Target, profilin from Plakobranchidae: MAPDKSKSRTNSTQSSTSSCDNKWEVYTQTLIEKGAVSGFGVYSNTHYHKWTSTLGFRVKPEELRVIISGFEDELPLRVEGIWINNTIYTFTRMGLNRRVMVGRNTASGAGCVLYLCRTCLLVATCEAQQSSLCFTTIERLGDVLTARDF

Starting design, a 72-residue minibinder: QEFSPEADEVFDEAFEAHREYREKYPDEEELERAAKLFFLAMLPLFLASLGNNDDDEEAVERARELIAEALQ

Backbone model:
């Protein structure tokens, strides 16, 4: 019996090798190797699906919902903080015409950078020494996507 | 921060393929899937560009292969 369209454009009905999603984690590890991030992930804005991430990096769906809502109204994040995988970051600023949000864990000096695109959220964390490179890297990626209506 | 002409060309190719896919498959689930697919197609080249390997032939070829797969 020939599968009539299993190889077309849908991956959800095909073989056990959903490795297409997993193979992208190797590419994201380059960001860690270059010292730009301690963690990085990309998530859909509406369904909170992970598109890709560095190995072991997680963000809870509830955390993503609150973060994305904060781009519209940042007051809850200013009061409660930005939570990424149960780590709290103090909200420090909103920039780039409300496309990027920055936080800092005051105890460790670690940071986070969150860039909102039309369809996805870029999430990055960094150590204190990486904060400038992390921001610049995420800004560059987000700008490429935004310029092309992603 | 500028990208090489080769990287910009591939980013534009991915954008055009994304637009074409969205026009062909306009329902809401396919729109999100398309954005993911074409984002992932660009990712290896974007990452190569961070290391001053803007014209990395392997990264360029990989991105074009992924764009072509997404259009099947």
């Amino acid at each position: 019996m020939a599968p009539d369209k299993s190889k077309s454009r849908t991956n959800s009905t095909q073989s056990s090798t959903s490795s297409c999603d997993n193979k992208w984690e190797v590419y994201t590890q380059t960001l860690i190797e270059k010292g730009a991030v301690s963690g990085f992930g990309v998530y859909s804005n509406t369904h909170y699906h992970k598109w890709t991430s560095t190995l072991g990096f997680r963000v809870k769906p509830e955390e993503l919902r609150v973060i994305i809502s904060g781009f519209e109204d940042e007051l809850p994040l200013r009061v409660e903080g930005i939570w990424i995988n149960n780590t709290i970051y103090t909200f420090t600023r909103m920039g780039l015409n409300r496309r990027v949000m920055v936080g800092r864990n005051t105890a460790s000096g670690a940071g986070c950078v969150l860039y909102l695109c039309r369809t996805c959220l870029l999430v990055a964390t960094c150590e204190a020494q990486q904060s400038s490179l992390c921001f610049t890297t995420i800004e560059r990626l987000g700008d490429v996507l935004t310029a092309r209506d992603f | 921060q500028e990208f090489s002409p080769e990287a910009d060309e591939v980013f534009d190719e991915a954008f055009e393929a994304h637009r074409e896919y969205r026009e062909k498959y306009p329902d809401e689930e396919e729109l999100e899937r398309a954005a993911k697919l074409f984002f992932l197609a660009m990712l290896p080249l974007f990452l190569a560009s961070l290391g001053n390997n803007d014209d990395d032939e392997e990264a360029v070829e990989r991105a074009r292969e992924l764009i072509a797969e997404a259009l099947q």

The site on profilin has a largely hydrophobic middle, made of Trp24, Tyr27, Leu31, Val42, Trp51, Leu141, Val144 and Leu145, with Arg140, Arg148, Asp149 and Phe150 along its C-terminal side. The binder lays its second helix across the middle, while its first helix and opening loop meet the C-terminal side. All structures and outcomes here are computed, so they are predictions of binding and not measurements. Each step mutates the template, the best design so far, and is compared with it.

Phe15Trp underperforms in silico. On the binder's first helix, the larger ring rests against the target's Arg148 and Asp149, just as phenylalanine does. It finds no new partner, and the binder's His18 loses touch with the target's Phe150, so the extra bulk may disturb its neighbors.

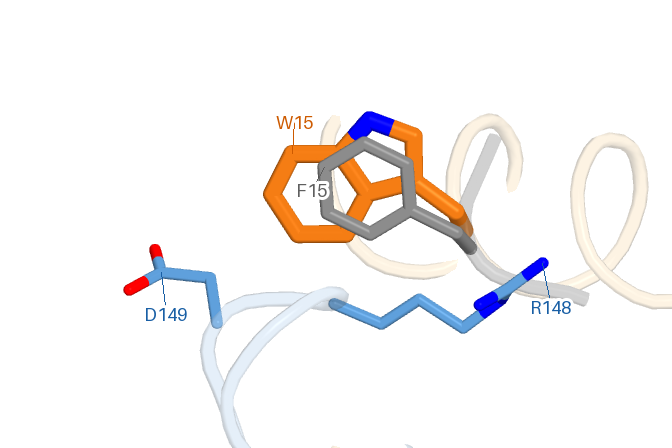
Phe15Trp beside the target's Arg148 and Asp149, with the old side chain in gray, the new one in orange and target residues in blue. These views use one predicted model apiece and draw its polar contacts as dashes; some don't hold up in repeat predictions, and the text doesn't count them.

Lys36Phe sharply reduces predicted binding. In the template, this second-helix lysine forms a salt bridge with the target's Asp21 and lies against its Trp51. The variant has no reliable docked structure, so we can only suspect the lost charge or the awkward fit of a rigid ring.

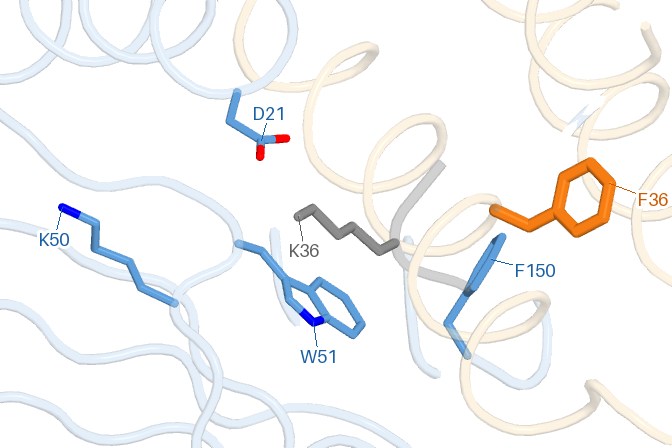
Lys36Phe laid onto the template's pose, near the target's Asp21, Lys50, Trp51 and Phe150.

Leu40Ile + Leu66Gln is strongly disfavored by the calculation. These leucines, on the second and third helices, both cover the target's Trp24, and Leu40 also reaches its Thr52. Again no convincing complex emerges. Branching near the backbone at 40 or polarity at 66 could each spoil that cover.

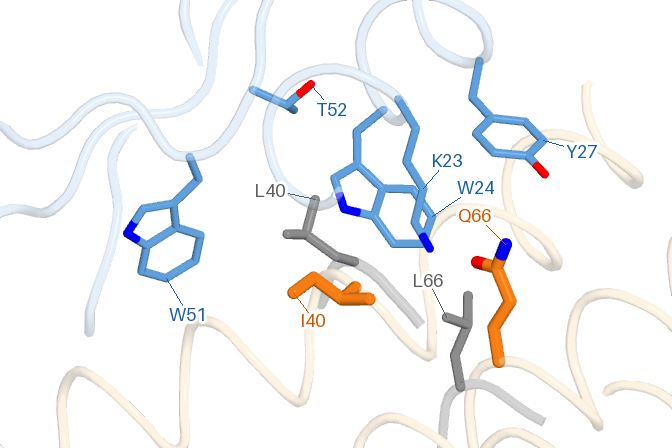
Leu40Ile + Leu66Gln laid onto the template's pose, near the target's Trp24, Tyr27, Trp51 and Thr52.

With Lys36Tyr, predicted binding is reduced. Tyrosine keeps the contact with the target's Trp51 but gives up the salt bridge to Asp21, and the binder's Leu40 slips off the target's Thr52. The setback is milder than with phenylalanine, though neither ring seems to suit this spot.

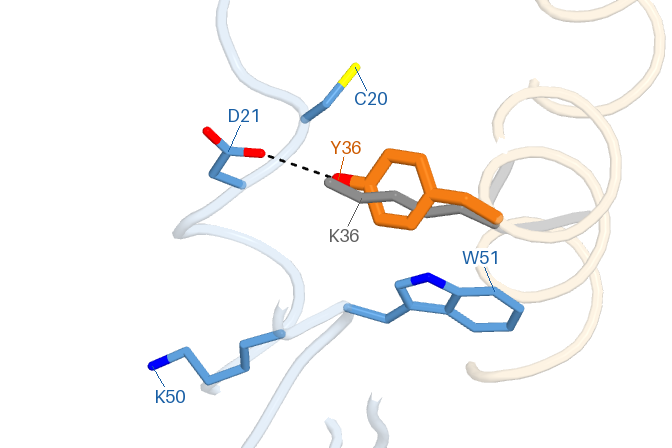
Lys36Tyr near the target's Asp21, Lys50 and Trp51.

His18Lys + Phe46Val is predicted to destabilize the complex. On the first helix, lysine retains histidine's contact with the target's Phe150. On the second, valine still touches the target's Leu141 and picks up Val144, but leaves Arg140. Losing a broad ring beside that arginine is a plausible cost, although the mutations are not tested separately.

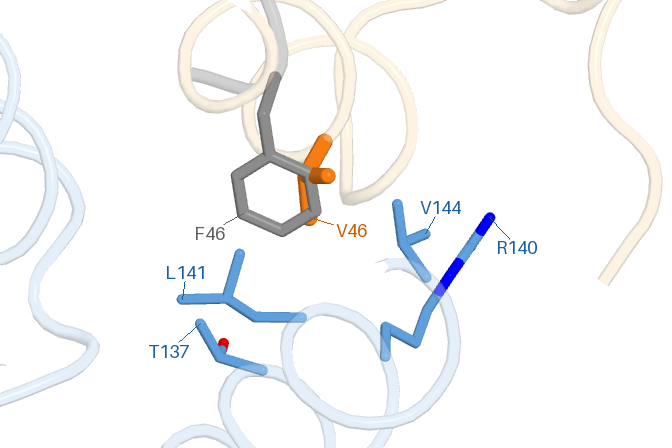
Phe46Val among the target's Thr137, Arg140, Leu141 and Val144.

Phe3His + Phe39Leu underperforms badly in silico. Phe3, in the opening loop, lies on the target's Arg140 and Val144, while Phe39, on the second helix, nestles among its Val42, Trp51, Leu141 and Leu145. The model cannot place this variant with confidence. Both mutations remove hydrophobic surface, and either could be responsible.

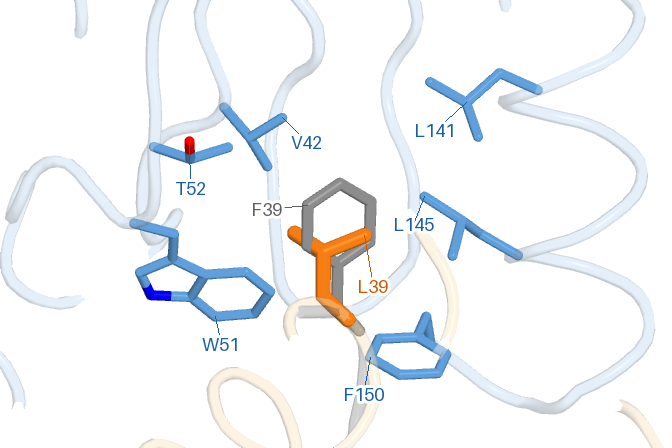
Phe39Leu surrounded by the target's Val42, Trp51, Leu141, Leu145 and Phe150.

His18Arg greatly improves predicted binding. Arginine keeps the contact with the target's Phe150 and adds a hydrogen bond to the backbone of Asp149. Its long chain can lie along a ring while its tip donates to a carbonyl, which probably explains the gain. This variant becomes the template.

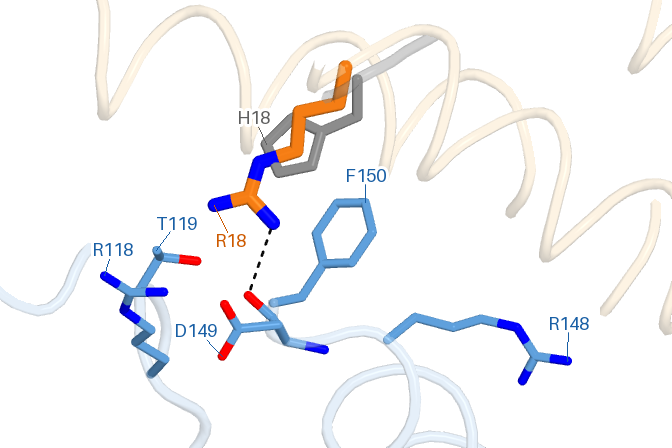
His18Arg near the target's Arg148, Asp149 and Phe150.

For Phe11Leu, predicted binding falls steeply. Phenylalanine on the first helix spans the target's Val144 and Arg148, whereas leucine reaches only Arg148. The salt bridge from the binder's Asp12 to that arginine also disappears. New polar contacts farther along the helix do not compensate, suggesting that the ring helps seat this whole stretch.

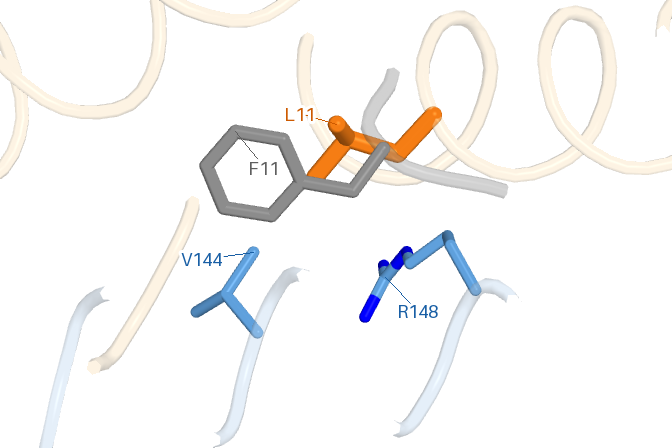
Phe11Leu beside the target's Val144 and Arg148.

Glu2Tyr + Phe15Trp is disfavored by the calculation. In the opening loop, Glu2 only grazes the target's Arg140, while tyrosine lies against it and makes a hydrogen bond through its own backbone. Trp15 stays on the target's Arg148 and bonds to that residue's backbone. These added contacts do not explain the decline, though Phe15Trp also loses ground alone.

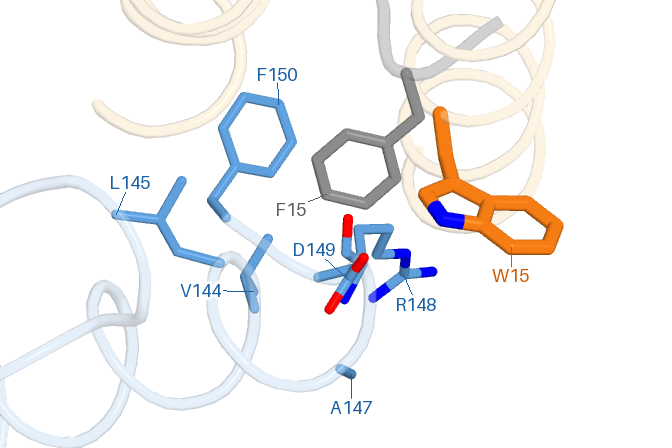
Phe15Trp near the target's Val144, Arg148, Asp149 and Phe150.

Glu32Asp + Lys36Arg is predicted to destabilize the complex considerably. On the second helix, Glu32 hydrogen bonds to the target's Ser44 and Thr46. The shorter aspartate keeps the Ser44 bond, drops Thr46 and touches His47 instead. Arg36 stays on the target's Trp51 and bonds to its backbone. Reduced reach at 32 may matter, but crowding at 36 could too.

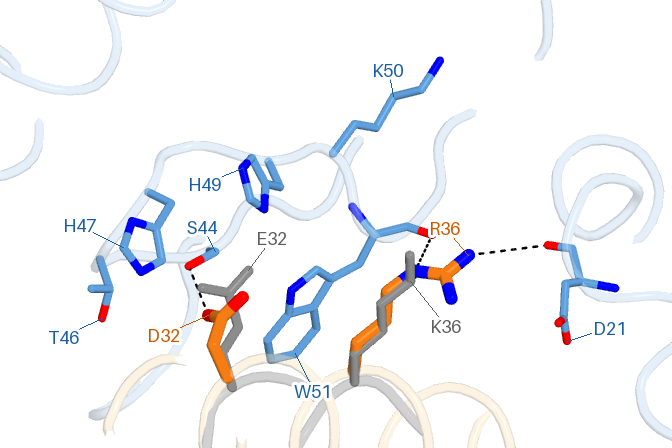
Glu32Asp + Lys36Arg near the target's Ser44, Thr46, His47 and Trp51.

Glu32Gln underperforms the template in silico. Glutamine is about as long as glutamate, yet it only brushes the target's Ser44 and Thr46, and the hydrogen bonds are gone. Those hydroxyl groups seem to prefer a charged acceptor, so length alone is not enough.

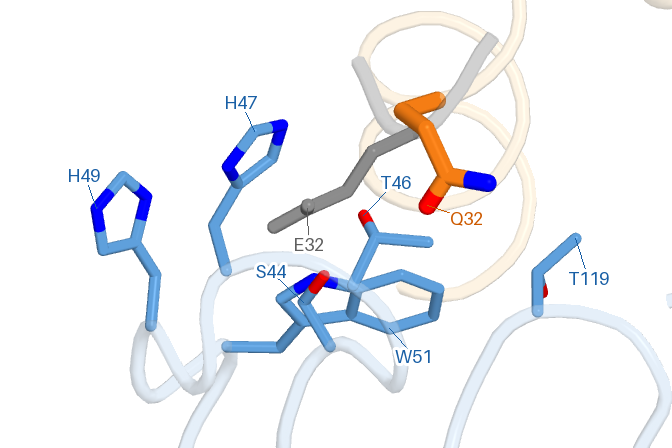
Glu32Gln near the target's Ser44, Thr46, Trp51 and Thr119.

Phe39Trp + Leu43His leaves predicted binding much reduced. On the second helix, tryptophan keeps most of Phe39's partners but trades the target's Leu141 for Thr52. Histidine, replacing a leucine that hardly touches the target, meets Trp24 and Tyr27 and bonds to the Trp24 backbone. The binder shifts and loses the salt bridge from its Asp12, perhaps because the new rings cannot fit the original pose.

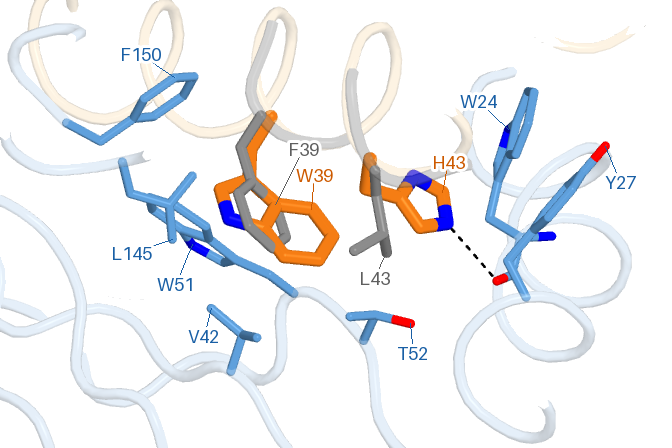
Phe39Trp + Leu43His among the target's Trp24, Tyr27, Val42, Trp51 and Phe150.

The calculation heavily disfavors Phe15Leu + Leu40Ala. Leu15 has no lasting contact with the target, where phenylalanine lies on Arg148. Ala40 still touches the target's Trp24 but no longer reaches Thr52. The binder's Asp12 also loses its salt bridge. Smaller side chains likely leave gaps on both helices, though their shares of the loss are unknown.

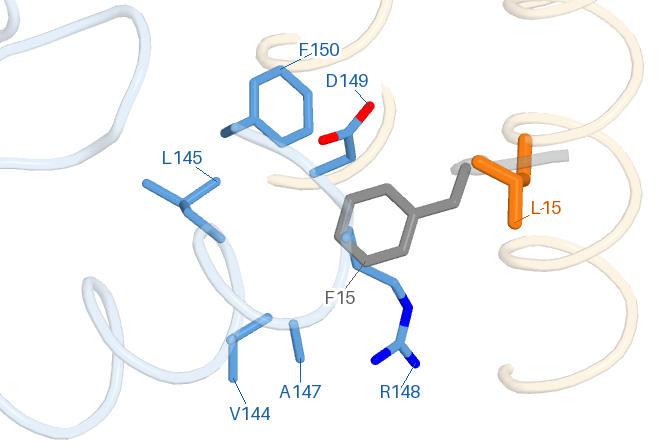
Phe15Leu near the target's Val144, Arg148, Asp149 and Phe150.

Leu40Phe brings a large drop in predicted binding. The ring keeps leucine's contacts with the target's Trp24 and Thr52 and adds Trp51, but the binder's neighboring Phe39 loses the target's Leu141. The bigger side chain may prop the helix away from its best fit: touching more residues need not mean packing better.

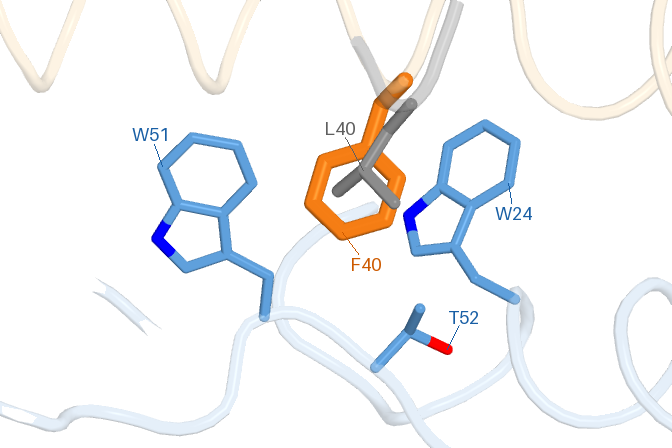
Leu40Phe against the target's Trp24, Trp51 and Thr52.

Asp12Ser + Arg33His is predicted to destabilize the complex. Serine cannot maintain the first helix's salt bridge to the target's Arg148, and the binder's Phe11 and Phe15 lose contacts nearby. Position 33, on the second helix, makes no steady contact with either side chain. That leaves the lost charge pair as the likelier cause, without proving it.

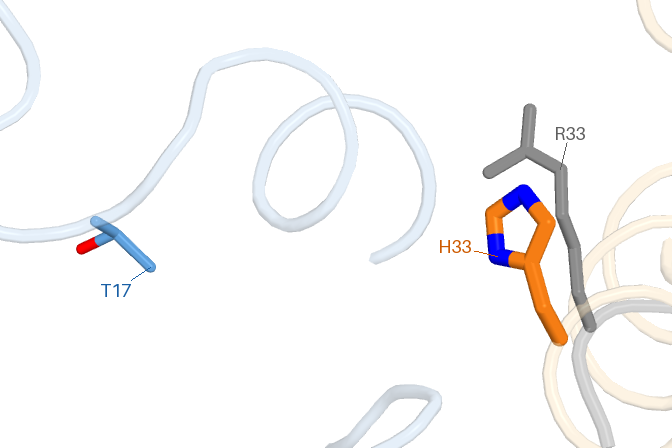
Arg33His with the target's Thr17.

Glu2Asn + Arg62Trp falls far short of the template in silico. Position 2 only skims the target's Arg140, before and after. On the third helix, tryptophan replaces a glancing contact with the target's Tyr27 by packing against Lys23, Trp24 and Tyr27. Meanwhile the binder's Phe39 and Leu50 lose the target's Leu141 and Lys34 respectively, so the new ring may gain its place at the second helix's expense.

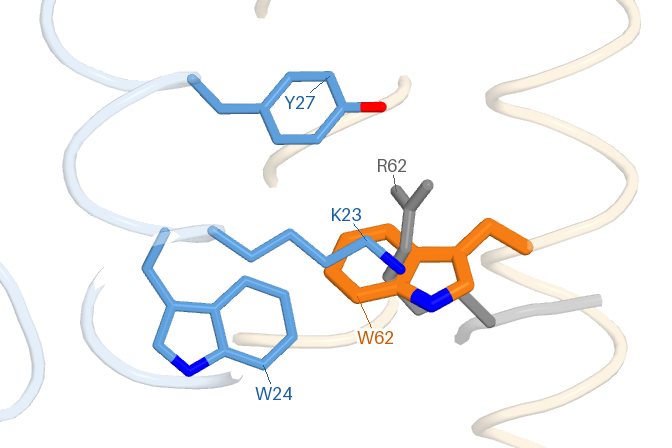
Arg62Trp beside the target's Lys23, Trp24 and Tyr27.

Lys36Ile + Gly51Glu outperforms the template in silico. Here the binder's Lys36 already lacks a steady salt bridge, and isoleucine preserves its packing on the target's Trp51 with a compact, nonpolar side chain. Farther along the second helix, Glu51 reaches the target's Lys34, which glycine does not. The opposite charges may help, though no salt bridge appears, and glutamate generally suits a helix better than glycine. Neither mutation can be credited alone, and both are carried into the template.

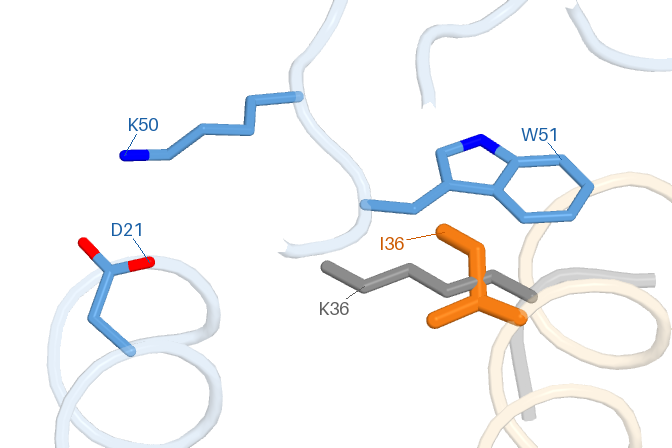
Lys36Ile near the target's Asp21, Lys50 and Trp51.

Phe11Leu + Phe15Gln markedly reduces predicted binding. Leu11 again loses the target's Val144. Gln15 hydrogen bonds to the target's Arg148 but gives up Asp149. The binder shifts, and its Pro44 leaves the target's Trp24. Phe11Leu is already costly alone, so glutamine's own effect is unclear, but its new bond does not rescue the design.

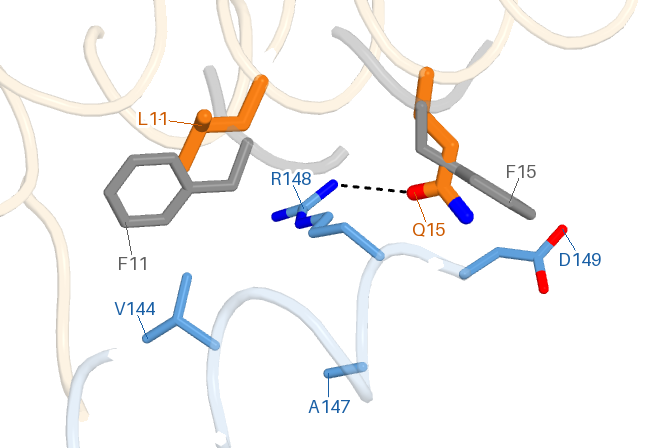
Phe11Leu + Phe15Gln near the target's Val144, Arg148 and Asp149.

The best design overall carries His18Arg + Lys36Ile + Gly51Glu. Its predicted binding is far better than the starting design's, and its interface is modelled with confidence.

Final design: QEFSPEADEVFDEAFEARREYREKYPDEEELERAAILFFLAMLPLFLASLENNDDDEEAVERARELIAEALQ

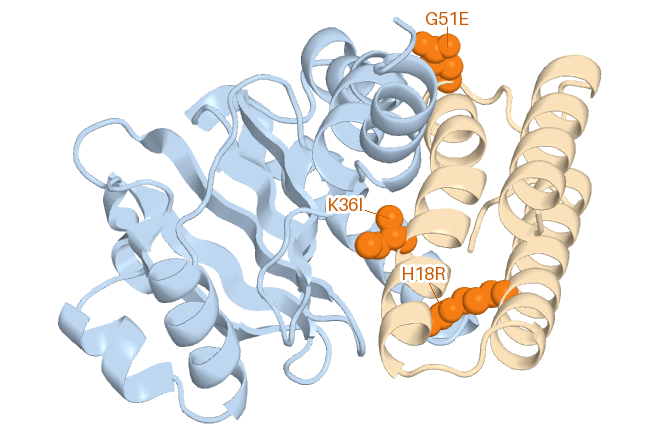
The final complex, with the target in pale blue, the binder in pale orange and the side chains that differ from the start as orange spheres.

For this profilin, the predictions favor a closely fitted hydrophobic second helix. The binder's Phe39 sits among the target's Val42, Trp51, Leu145 and Phe150, its Leu40 on Trp24 and Thr52, and its Phe46 on Arg140 and Leu141. Pro44, Leu47 and the third helix's Leu66 extend that cover over the target's Trp24, Tyr27 and Leu31. On the C-terminal side, the predictions favor phenylalanines at binder positions 11 and 15, across the target's Val144 and Arg148, with Phe3 alongside. The evidence for 3, 39, 46 and 66 comes only from paired mutations.

Around this core, the calculation favors well-placed polar groups. The clearest gain is arginine at binder position 18, lying on the target's Phe150 and bonding to the nearby backbone. Glutamate is favored at 32, by the target's Ser44, and aspartate probably at 12, by its Arg148. Isoleucine at 36 and glutamate at 51 are favored as a pair. The changes to avoid, on these predictions, are shrinking the interface phenylalanines, removing the acids at 12 or 32, and adding bulky rings at 15, 36 or 40, and possibly at 39 or 62, even when they make new contacts.